User: The target is a DUF4440 domain-containing protein from Acidobacteriaceae.

Target sequence: MTAKTVLQTHHLVFYQALLDQDWSSLAELYADDYSLVRSNGSALSKEEVLTDLQSGDLVFRSIKLTNVLVRLIGSVALLTGDSQTIAERGGVEFVSHFRLVAVYVEDEGRIRLLHFQSTDIPAAHNAWLG

Starting antibody Fv: VH: EVQLQQSGPELVQPGASVKISCKTSGYKFTPNDIHWVKQSHGKSLEWIGGIYPGKGITSYKQSFKDKATLTVDKSSSTAYMELNSLTSEDSAVYYCATQRFKYWGQGTLVTVSA VL: DILLTQSPAILSVSPGERVSFSCRASQSVDNDLHWFQQRINGSPRLLIEYVFFLHSGIPSRFSGSGSGTDFTLTINSVESEDIADYYCQQDSGDPYTFGSGTKLEIK

Modelled complex:
Amino acid sequence: MTAKTVLQTHHLVFYQALLDQDWSSLAELYADDYSLVRSNGSALSKEEVLTDLQSGDLVFRSIKLTNVLVRLIGSVALLTGDSQTIAERGGVEFVSHFRLVAVYVEDEGRIRLLHFQSTDIPAAHNAWLG
Amino acid sequence: EVQLQQSGPELVQPGASVKISCKTSGYKFTPNDIHWVKQSHGKSLEWIGGIYPGKGITSYKQSFKDKATLTVDKSSSTAYMELNSLTSEDSAVYYCATQRFKYWGQGTLVTVSA
Amino acid sequence: DILLTQSPAILSVSPGERVSFSCRASQSVDNDLHWFQQRINGSPRLLIEYVFFLHSGIPSRFSGSGSGTDFTLTINSVESEDIADYYCQQDSGDPYTFGSGTKLEIK
């Protein structure tokens, strides 16, 4: 597992699956004990996150990643960066701007997403939107 | 297999309108943006705009806001672009493409004759 | 608008030679830089996503490198089927833009 393969997985497997609604690929990427912490503080298990996504209530339209950094520590990778996301919840469009951490692990030669967590950037920092 | 099949060539007079179709197959239409691109003879590619089929939400390059109108028909998985008030400067090949430009239609030649 | 400048406008090489295509962005596009091939009378074809990653079905003789504002597409050993125009494209900023293009000719 290298910084380049982590970055490739993040863009071409993780984000791509969200944008394409490819839930089977997403389920394979997630570690069995995957956890998600959203900006509002809610914590979801793999099953809970997949149920929410499969319902169609949350739909991603655009995901942009900037200021990305990958740190390798043994068999663990920490990907950090800033994201602007355009999505819909219950048919209502919203834009989110947040800092994130994605924790990747290598398990039997496969890269798995173990943890994803985001922290909202206040609206004063969103002046670059538009 | 992902396919984008565009309508055939158009020969039109100045001031007319034309509507180009882009029928898609082989992927989930509704959650995936469709983009339109102009290529004038011997020139590079120019993004016109895109449409999100789920809600019909459109985005346009500023120079095309008053020229192009993007729509979709979800029941037939078909995207449309209408070009209005045609001039000779609108003569070009027009492409539709999927999200991130991964797959492209074959192109539609529009010729605006005097 | 983010301007993508490609140089040179025309590359003329012999079969089997290594060739490199340059793309320079007017501002940072991070890793949101992609490469396309367009053969005569053909539609654009995605070659490389996110600077580095070959799209499915693209021969391994193609590779990409660079970061920020300076990007390179490389063909390790040019084949006759590689005669085409090559474009870089960014989707970091609105509007999306394509480069000016580089034509590859085989001597």
């Amino acid at each position: 597992m290298t910084a380049k393969t982590v970055l490739q997985t993040h863009h071409l497997v993780f984000y791509q699956a969200l944008l394409d609604q490819d839930w089977s690929s997403l389920a394979e990427l997630y570690a069995d004990d995957y956890s998600l912490v959203r900006s509002n503080g809610s914590a979801l298990s793999k099953e809970e996150v997949l149920t929410d996504l499969q319902s169609g209530d949350l739909v991603f339209r655009s995901i942009k990643l900037t200021n990305v950094l990958v740190r390798l520590i043994g068999s663990v990778a920490l990907l950090t960066g800033d994201s602007q996301t355009i999505a819909e919840r219950g048919g209502v469009e919203f834009v989110s701007h947040f800092r994130l951490v994605a924790v990747y692990v290598e398990d039997e030669g496969r890269i798995r997403l173990l943890h994803f967590q985001s922290t909202d950037i206040p609206a004063a920092h969103n002046a670059w939107l538009g | 297999e992902v396919q984008l099949q565009q309508s055939g060539p158009e020969l039109v007079q100045p001031g007319a309108s034309v509507k180009i179709s882009c029928k898609t197959s082989g992927y989930k239409f509704t959650p995936n943006d469709i983009h339109w691109v102009k290529q004038s003879h011997g020139k590079s590619l120019e993004w016109i705009g895109g449409i999100y089929p789920g809600k019909g939400i459109t985005s346009y390059k500023q120079s095309f806001k008053d020229k192009a109108t993007l729509t979709v028909d979800k029941s037939s998985s078909t995207a449309y672009m209408e070009l209005n008030s045609l001039t000779s400067e609108d003569s070009a090949v027009y492409y539709c493409a999927t999200q991130r430009f991964k797959y492209w239609g074959q192109g539609t030649l529009v010729t605006v004759s005097a | 608008d983010i301007l993508l400048t490609q140089s040179p406008a025309i590359l003329s090489v012999s079969p089997g030679e290594r060739v490199s295509f340059s793309c320079r962005a007017s501002q940072s596009v991070d890793n949101d830089l992609h490469w396309f091939q367009q053969r005569i009378n053909g539609s654009p074809r995605l070659l490389i996503e996110y600077v580095f990653f070959l799209h499915s079905g693209i021969p391994s003789r193609f590779s990409g490198s660079g970061s920020g504002t300076d990007f390179t597409l490389t063909i390790n050993s040019v084949e006759s089927e590689d005669i085409a125009d090559y474009y870089c494209q960014q989707d970091s900023g609105d509007p999306y833009t394509f480069g000016s293009g580089t034509k590859l000719e085989i001597k």

Advisor: All structures and shifts in binding here are computed, not measured.

User: Take H:Y52D with L:S92Q (H: is heavy, L: light, target residues are unprefixed, and each chain is numbered sequentially). H:Y52 rests on R61, and L:S92 grazes K64. Is this variant predicted to bind less or more avidly?

Advisor: Far less avidly, with no reliable pose. Losing the ring against R61 may be responsible, but the changes aren't separated.

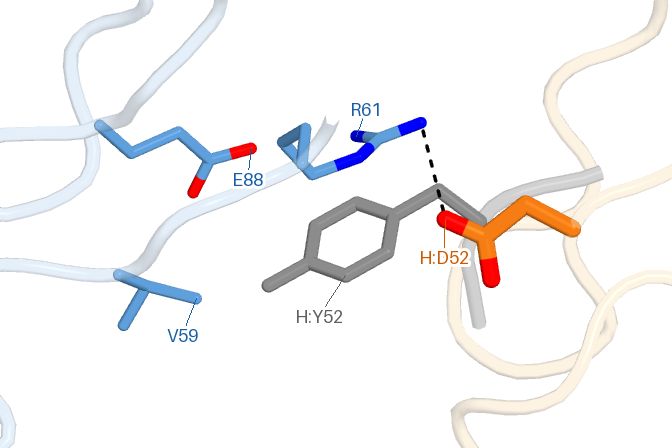
H:Y52D, with the old side chain gray, the new one orange, and target V59, R61 and E88 blue. Here and below, any dashes link polar atoms that lie close in one sampled model; a bond that most other predictions lack is treated as absent in the text.

User: H:D33 forms a salt bridge with R61, while L:D91 holds K64 by a salt bridge and a backbone hydrogen bond. After H:D33E and L:D91V, how does predicted binding fare?

Advisor: Probably far worse than before, and no convincing complex emerges. Valine cannot pair with K64's charge, and the longer glutamate may fit R61 poorly.

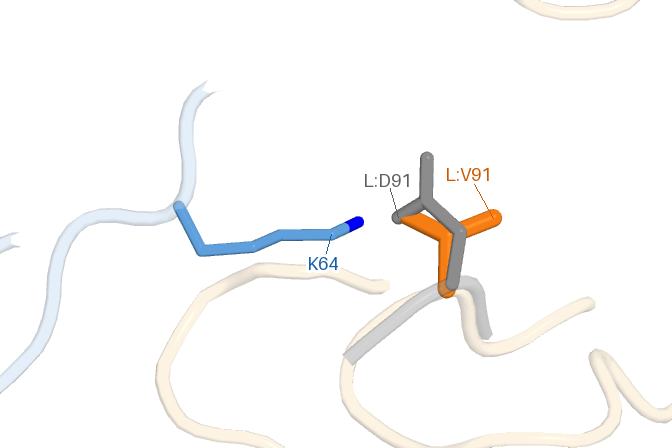
L:D91V beside target K64, overlaid on the parent's pose.

User: L:D30 lies against T66. Is the L:D30G variant a weaker or stronger partner in the predictions?

Advisor: Much weaker, it appears, and its placement is uncertain. Glycine removes the side chain meeting T66 and may loosen CDR-L1.

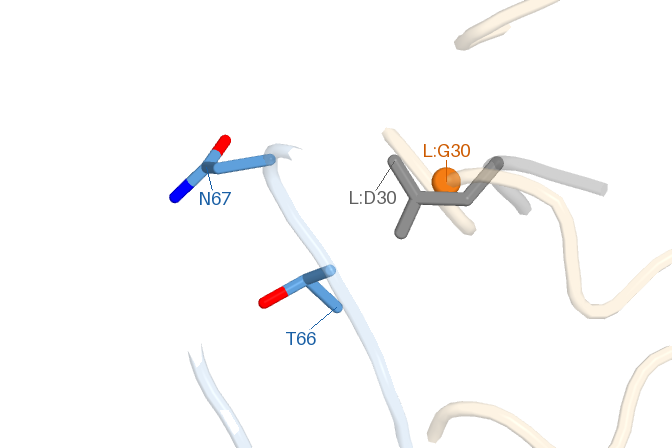
L:D30G near target T66 and N67.

User: L:F53 covers K4, Q8 and L12, and L:Y96 brushes K64. True or false: L:F53I with L:Y96W weakens predicted binding.

Advisor: True, it becomes far weaker, with no dependable pose. Isoleucine may cover that helix less well than a flat ring, or tryptophan may crowd K64.

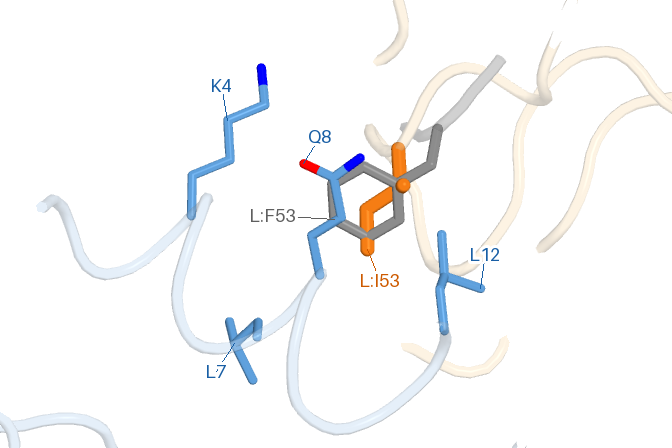
L:F53I beside target K4, L7, Q8 and L12.

User: H:K102 just reaches Q16, as L:S92 does K64. With H:K102R and L:S92L, is modelled binding less or more avid?

Advisor: Far more avid, so this becomes the parent. H:R102 hydrogen-bonds to Q16, and L:L92 settles on T66. L:D30 gains a hydrogen bond to N67's backbone, while H:Q99 loses one to R61's. Arginine's reach and leucine's nonpolar bulk could both contribute.

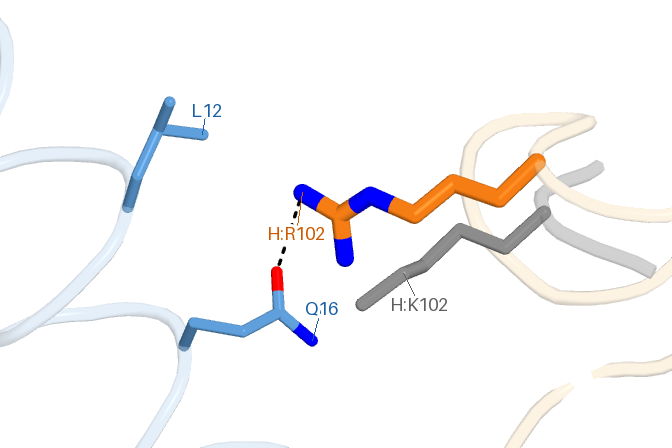
H:K102R near target L12 and Q16.

User: L:D32 skims H11 and K64, and L:F53 now covers K4, L7, Q8 and L12. After L:D32A and L:F53W, how well is the antibody expected to bind?

Advisor: Probably less well, so the parent stays. Tryptophan keeps the same partners, while alanine has no stable contact. H:R100 gains L19 and a salt bridge to D20, and L:E49 meets L12, but the backbone hydrogen bonds linking L:D30 to N67 and L:D91 to K64 disappear. Those losses may outweigh the gains.

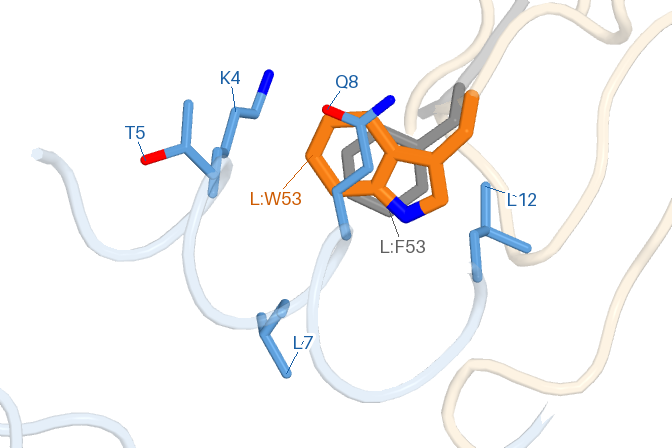
L:F53W beside target K4, L7, Q8 and L12.

User: H:Y52F alters the ring on R61, and L:D32E lengthens the acid near H11 and K64. Is the predicted partnership weaker or stronger?

Advisor: Stronger, it appears, and both changes carry forward. H:F52 touches V59 as well as R61, while L:E32 only grazes K64 and L65. A less polar ring may suit this strand, though neither change is isolated.

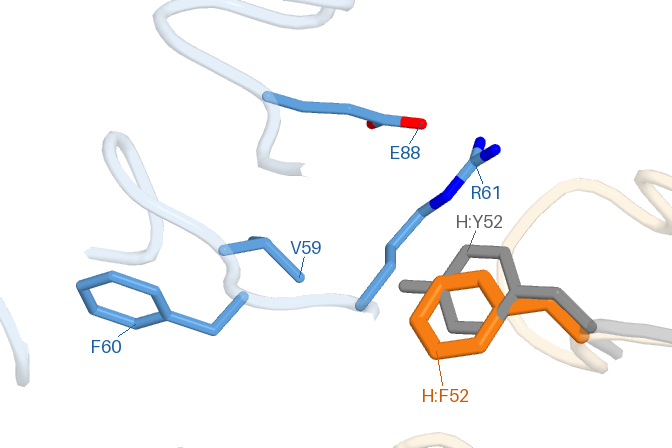
H:Y52F among target V59, F60, R61 and E88.

User: H:Q99, in CDR-H3, leans on L19. True or false: H:Q99R weakens modelled binding.

Advisor: False, it is predicted to strengthen, giving a new parent. Arginine keeps the L19 contact and adds a salt bridge to D20, the likely source of the gain.

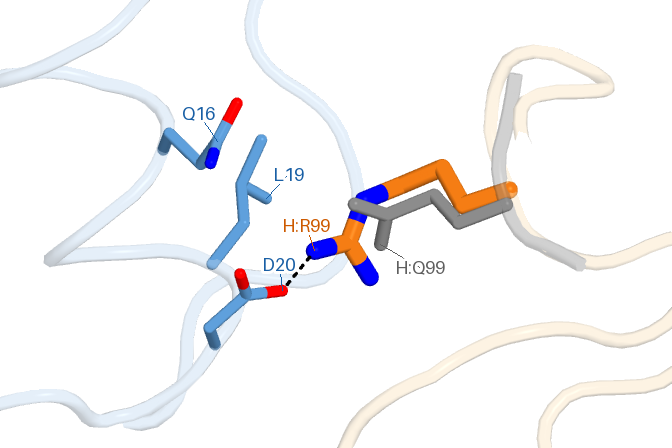
H:Q99R beside target Q16, L19 and D20.

User: H:K55 makes a salt bridge to E88 and a hydrogen bond to G91's backbone, and H:I57 sits against R61. Do H:K55S and H:I57T together make predicted binding less or more avid?

Advisor: About equally avid, so the parent stays. Serine trades lysine's contacts for a hydrogen bond to E88, threonine still meets R61, and H:F52 picks up V59 again. These contacts may offset the losses.

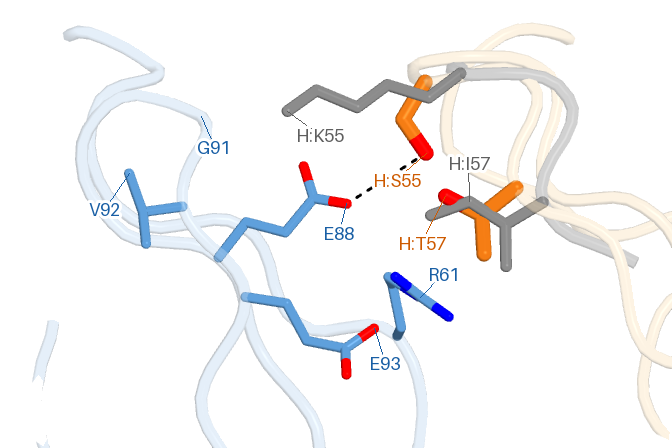
H:K55S and H:I57T near target R61, E88 and G91.

User: H:R100 lightly touches L19, and L:F52 rests on K4. After H:R100Q and L:F52M, what binding is expected?

Advisor: Probably much as before, and neither change is kept. Glutamine only brushes Q16, and methionine maintains the K4 contact, so little seems lost or gained.

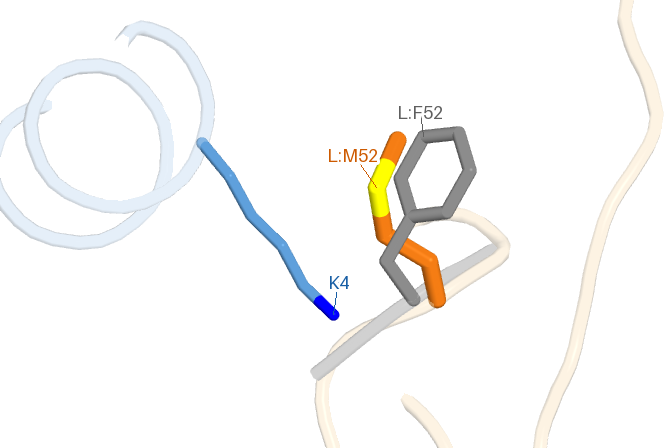
L:F52M beside target K4.

User: Now H:K55S, replacing the lysine on E88 and G91, comes with L:G93S, where glycine has no lasting contact. Is this a weaker or stronger predicted partner?

Advisor: Apparently neither, and the parent stands. H:S55 again hydrogen-bonds to E88, while L:S93 finds no regular partner. The salt bridge seems dispensable.

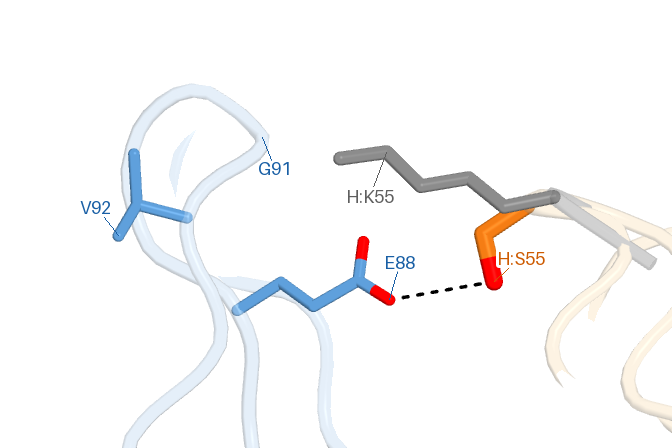
H:K55S near target E88, G91 and V92.

User: H:P31, in CDR-H1, lies against D20 and Q21. True or false: H:P31V weakens computed binding.

Advisor: False; it barely shifts, and proline stays. Valine, similar in size, covers the same residues. H:K28 loses its hydrogen bond to Q21's backbone, apparently at little cost.

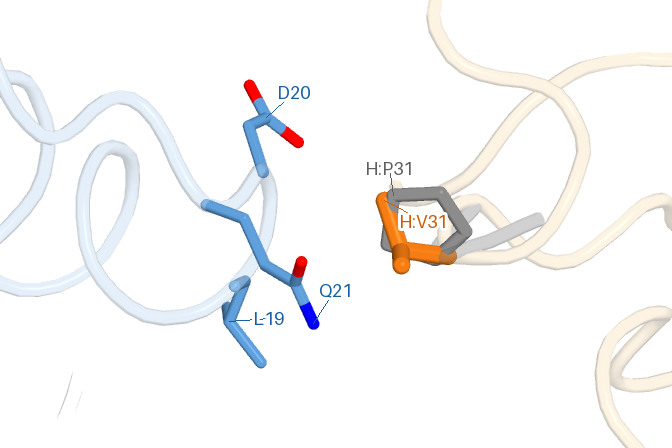
H:P31V beside target L19, D20 and Q21.

User: H:K55D reverses the charge contacting E88 and G91, and L:E49F replaces a framework residue grazing L12. Is modelled binding less or more avid?

Advisor: Far less avid, with no trustworthy pose. Aspartate may repel E88, or phenylalanine may crowd the surface near L12.

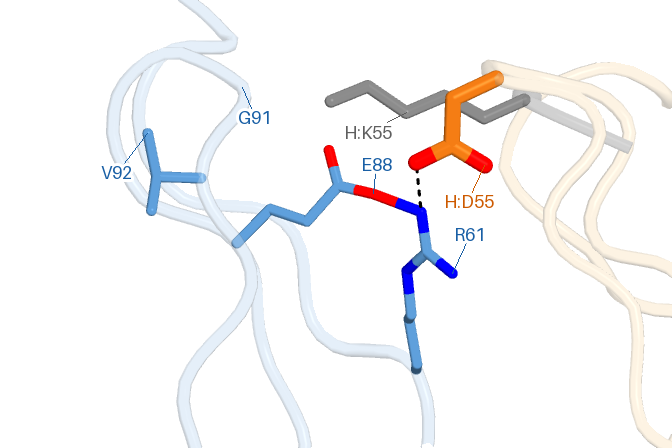
H:K55D near target R61, E88 and G91.

User: H:D33 now only brushes R61, while L:D30 touches T66 and hydrogen-bonds to N67's backbone. After H:D33S and L:D30V, how well is the variant predicted to bind?

Advisor: Probably far less well. Serine has no stable contact, and valine keeps T66 but loses the N67 bond, although L:E32 gains a salt bridge to K64. The missing hydrogen bond or the lost charge near R61 could explain the drop.

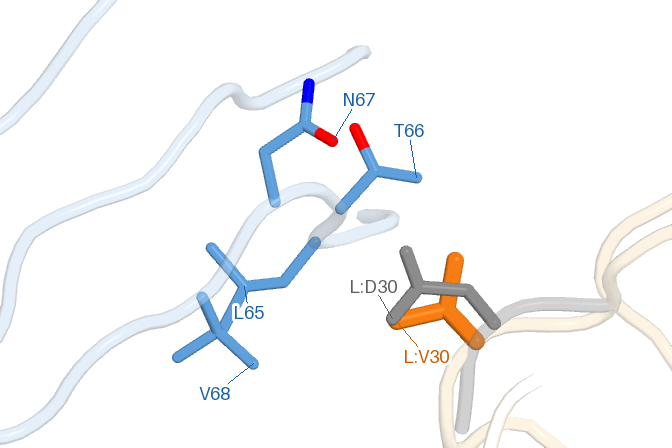
L:D30V beside target L65, T66, N67 and V68.

User: L:F52M alone replaces the ring against K4. Is this a weaker or stronger predicted partner?

Advisor: Apparently neither, so the parent remains. Methionine still lies against K4, suggesting that this contact needs no aromatic ring.

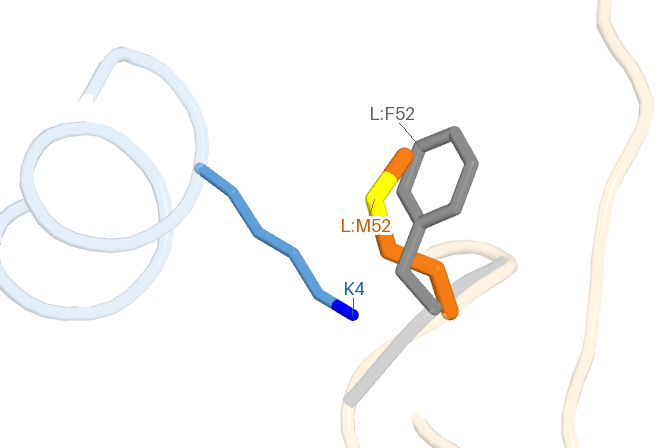
L:F52M next to target K4.

User: Which design is best overall?

Advisor: The one carrying H:Y52F, H:Q99R, H:K102R, L:D32E and L:S92L. It is predicted to bind far better than the start, with a confidently modelled interface.

Final sequence: VH: EVQLQQSGPELVQPGASVKISCKTSGYKFTPNDIHWVKQSHGKSLEWIGGIFPGKGITSYKQSFKDKATLTVDKSSSTAYMELNSLTSEDSAVYYCATRRFRYWGQGTLVTVSA VL: DILLTQSPAILSVSPGERVSFSCRASQSVDNELHWFQQRINGSPRLLIEYVFFLHSGIPSRFSGSGSGTDFTLTINSVESEDIADYYCQQDLGDPYTFGSGTKLEIK

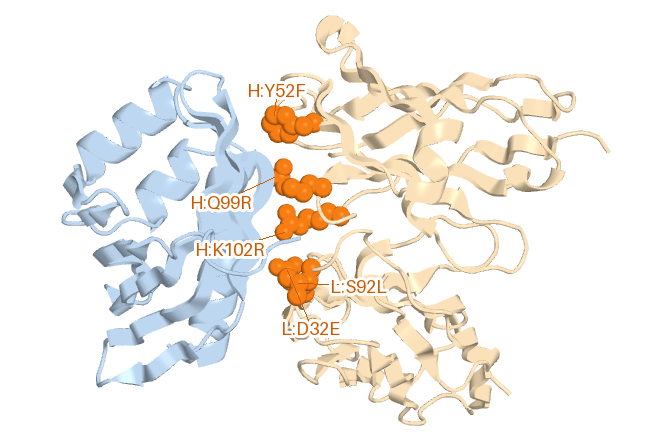
The final complex, with the target pale blue, the binder pale orange, and changed side chains as orange spheres.

User: What does this target want from a binder?

Advisor: The predictions favor arginine at H:99 to pair with D20, the only gain traced to a single change. They also favor H:R102 at Q16, nonpolar L:L92 on T66 and aromatic H:F52 on R61, though each arrives with a second change. Aromatic L:Y50 and L:F53 cover the helix around L12, while acidic L:D30 and L:D91 engage N67's backbone and K64.

H:P31V, H:K55S and L:F52M appear tolerated. Avoid glycine at L:30. Paired changes also caution against an acid at H:52 or H:55, isoleucine or tryptophan at L:53, extra bulk at L:49 or L:96, alanine at L:32, and replacing the aspartates at H:33, L:30 or L:91.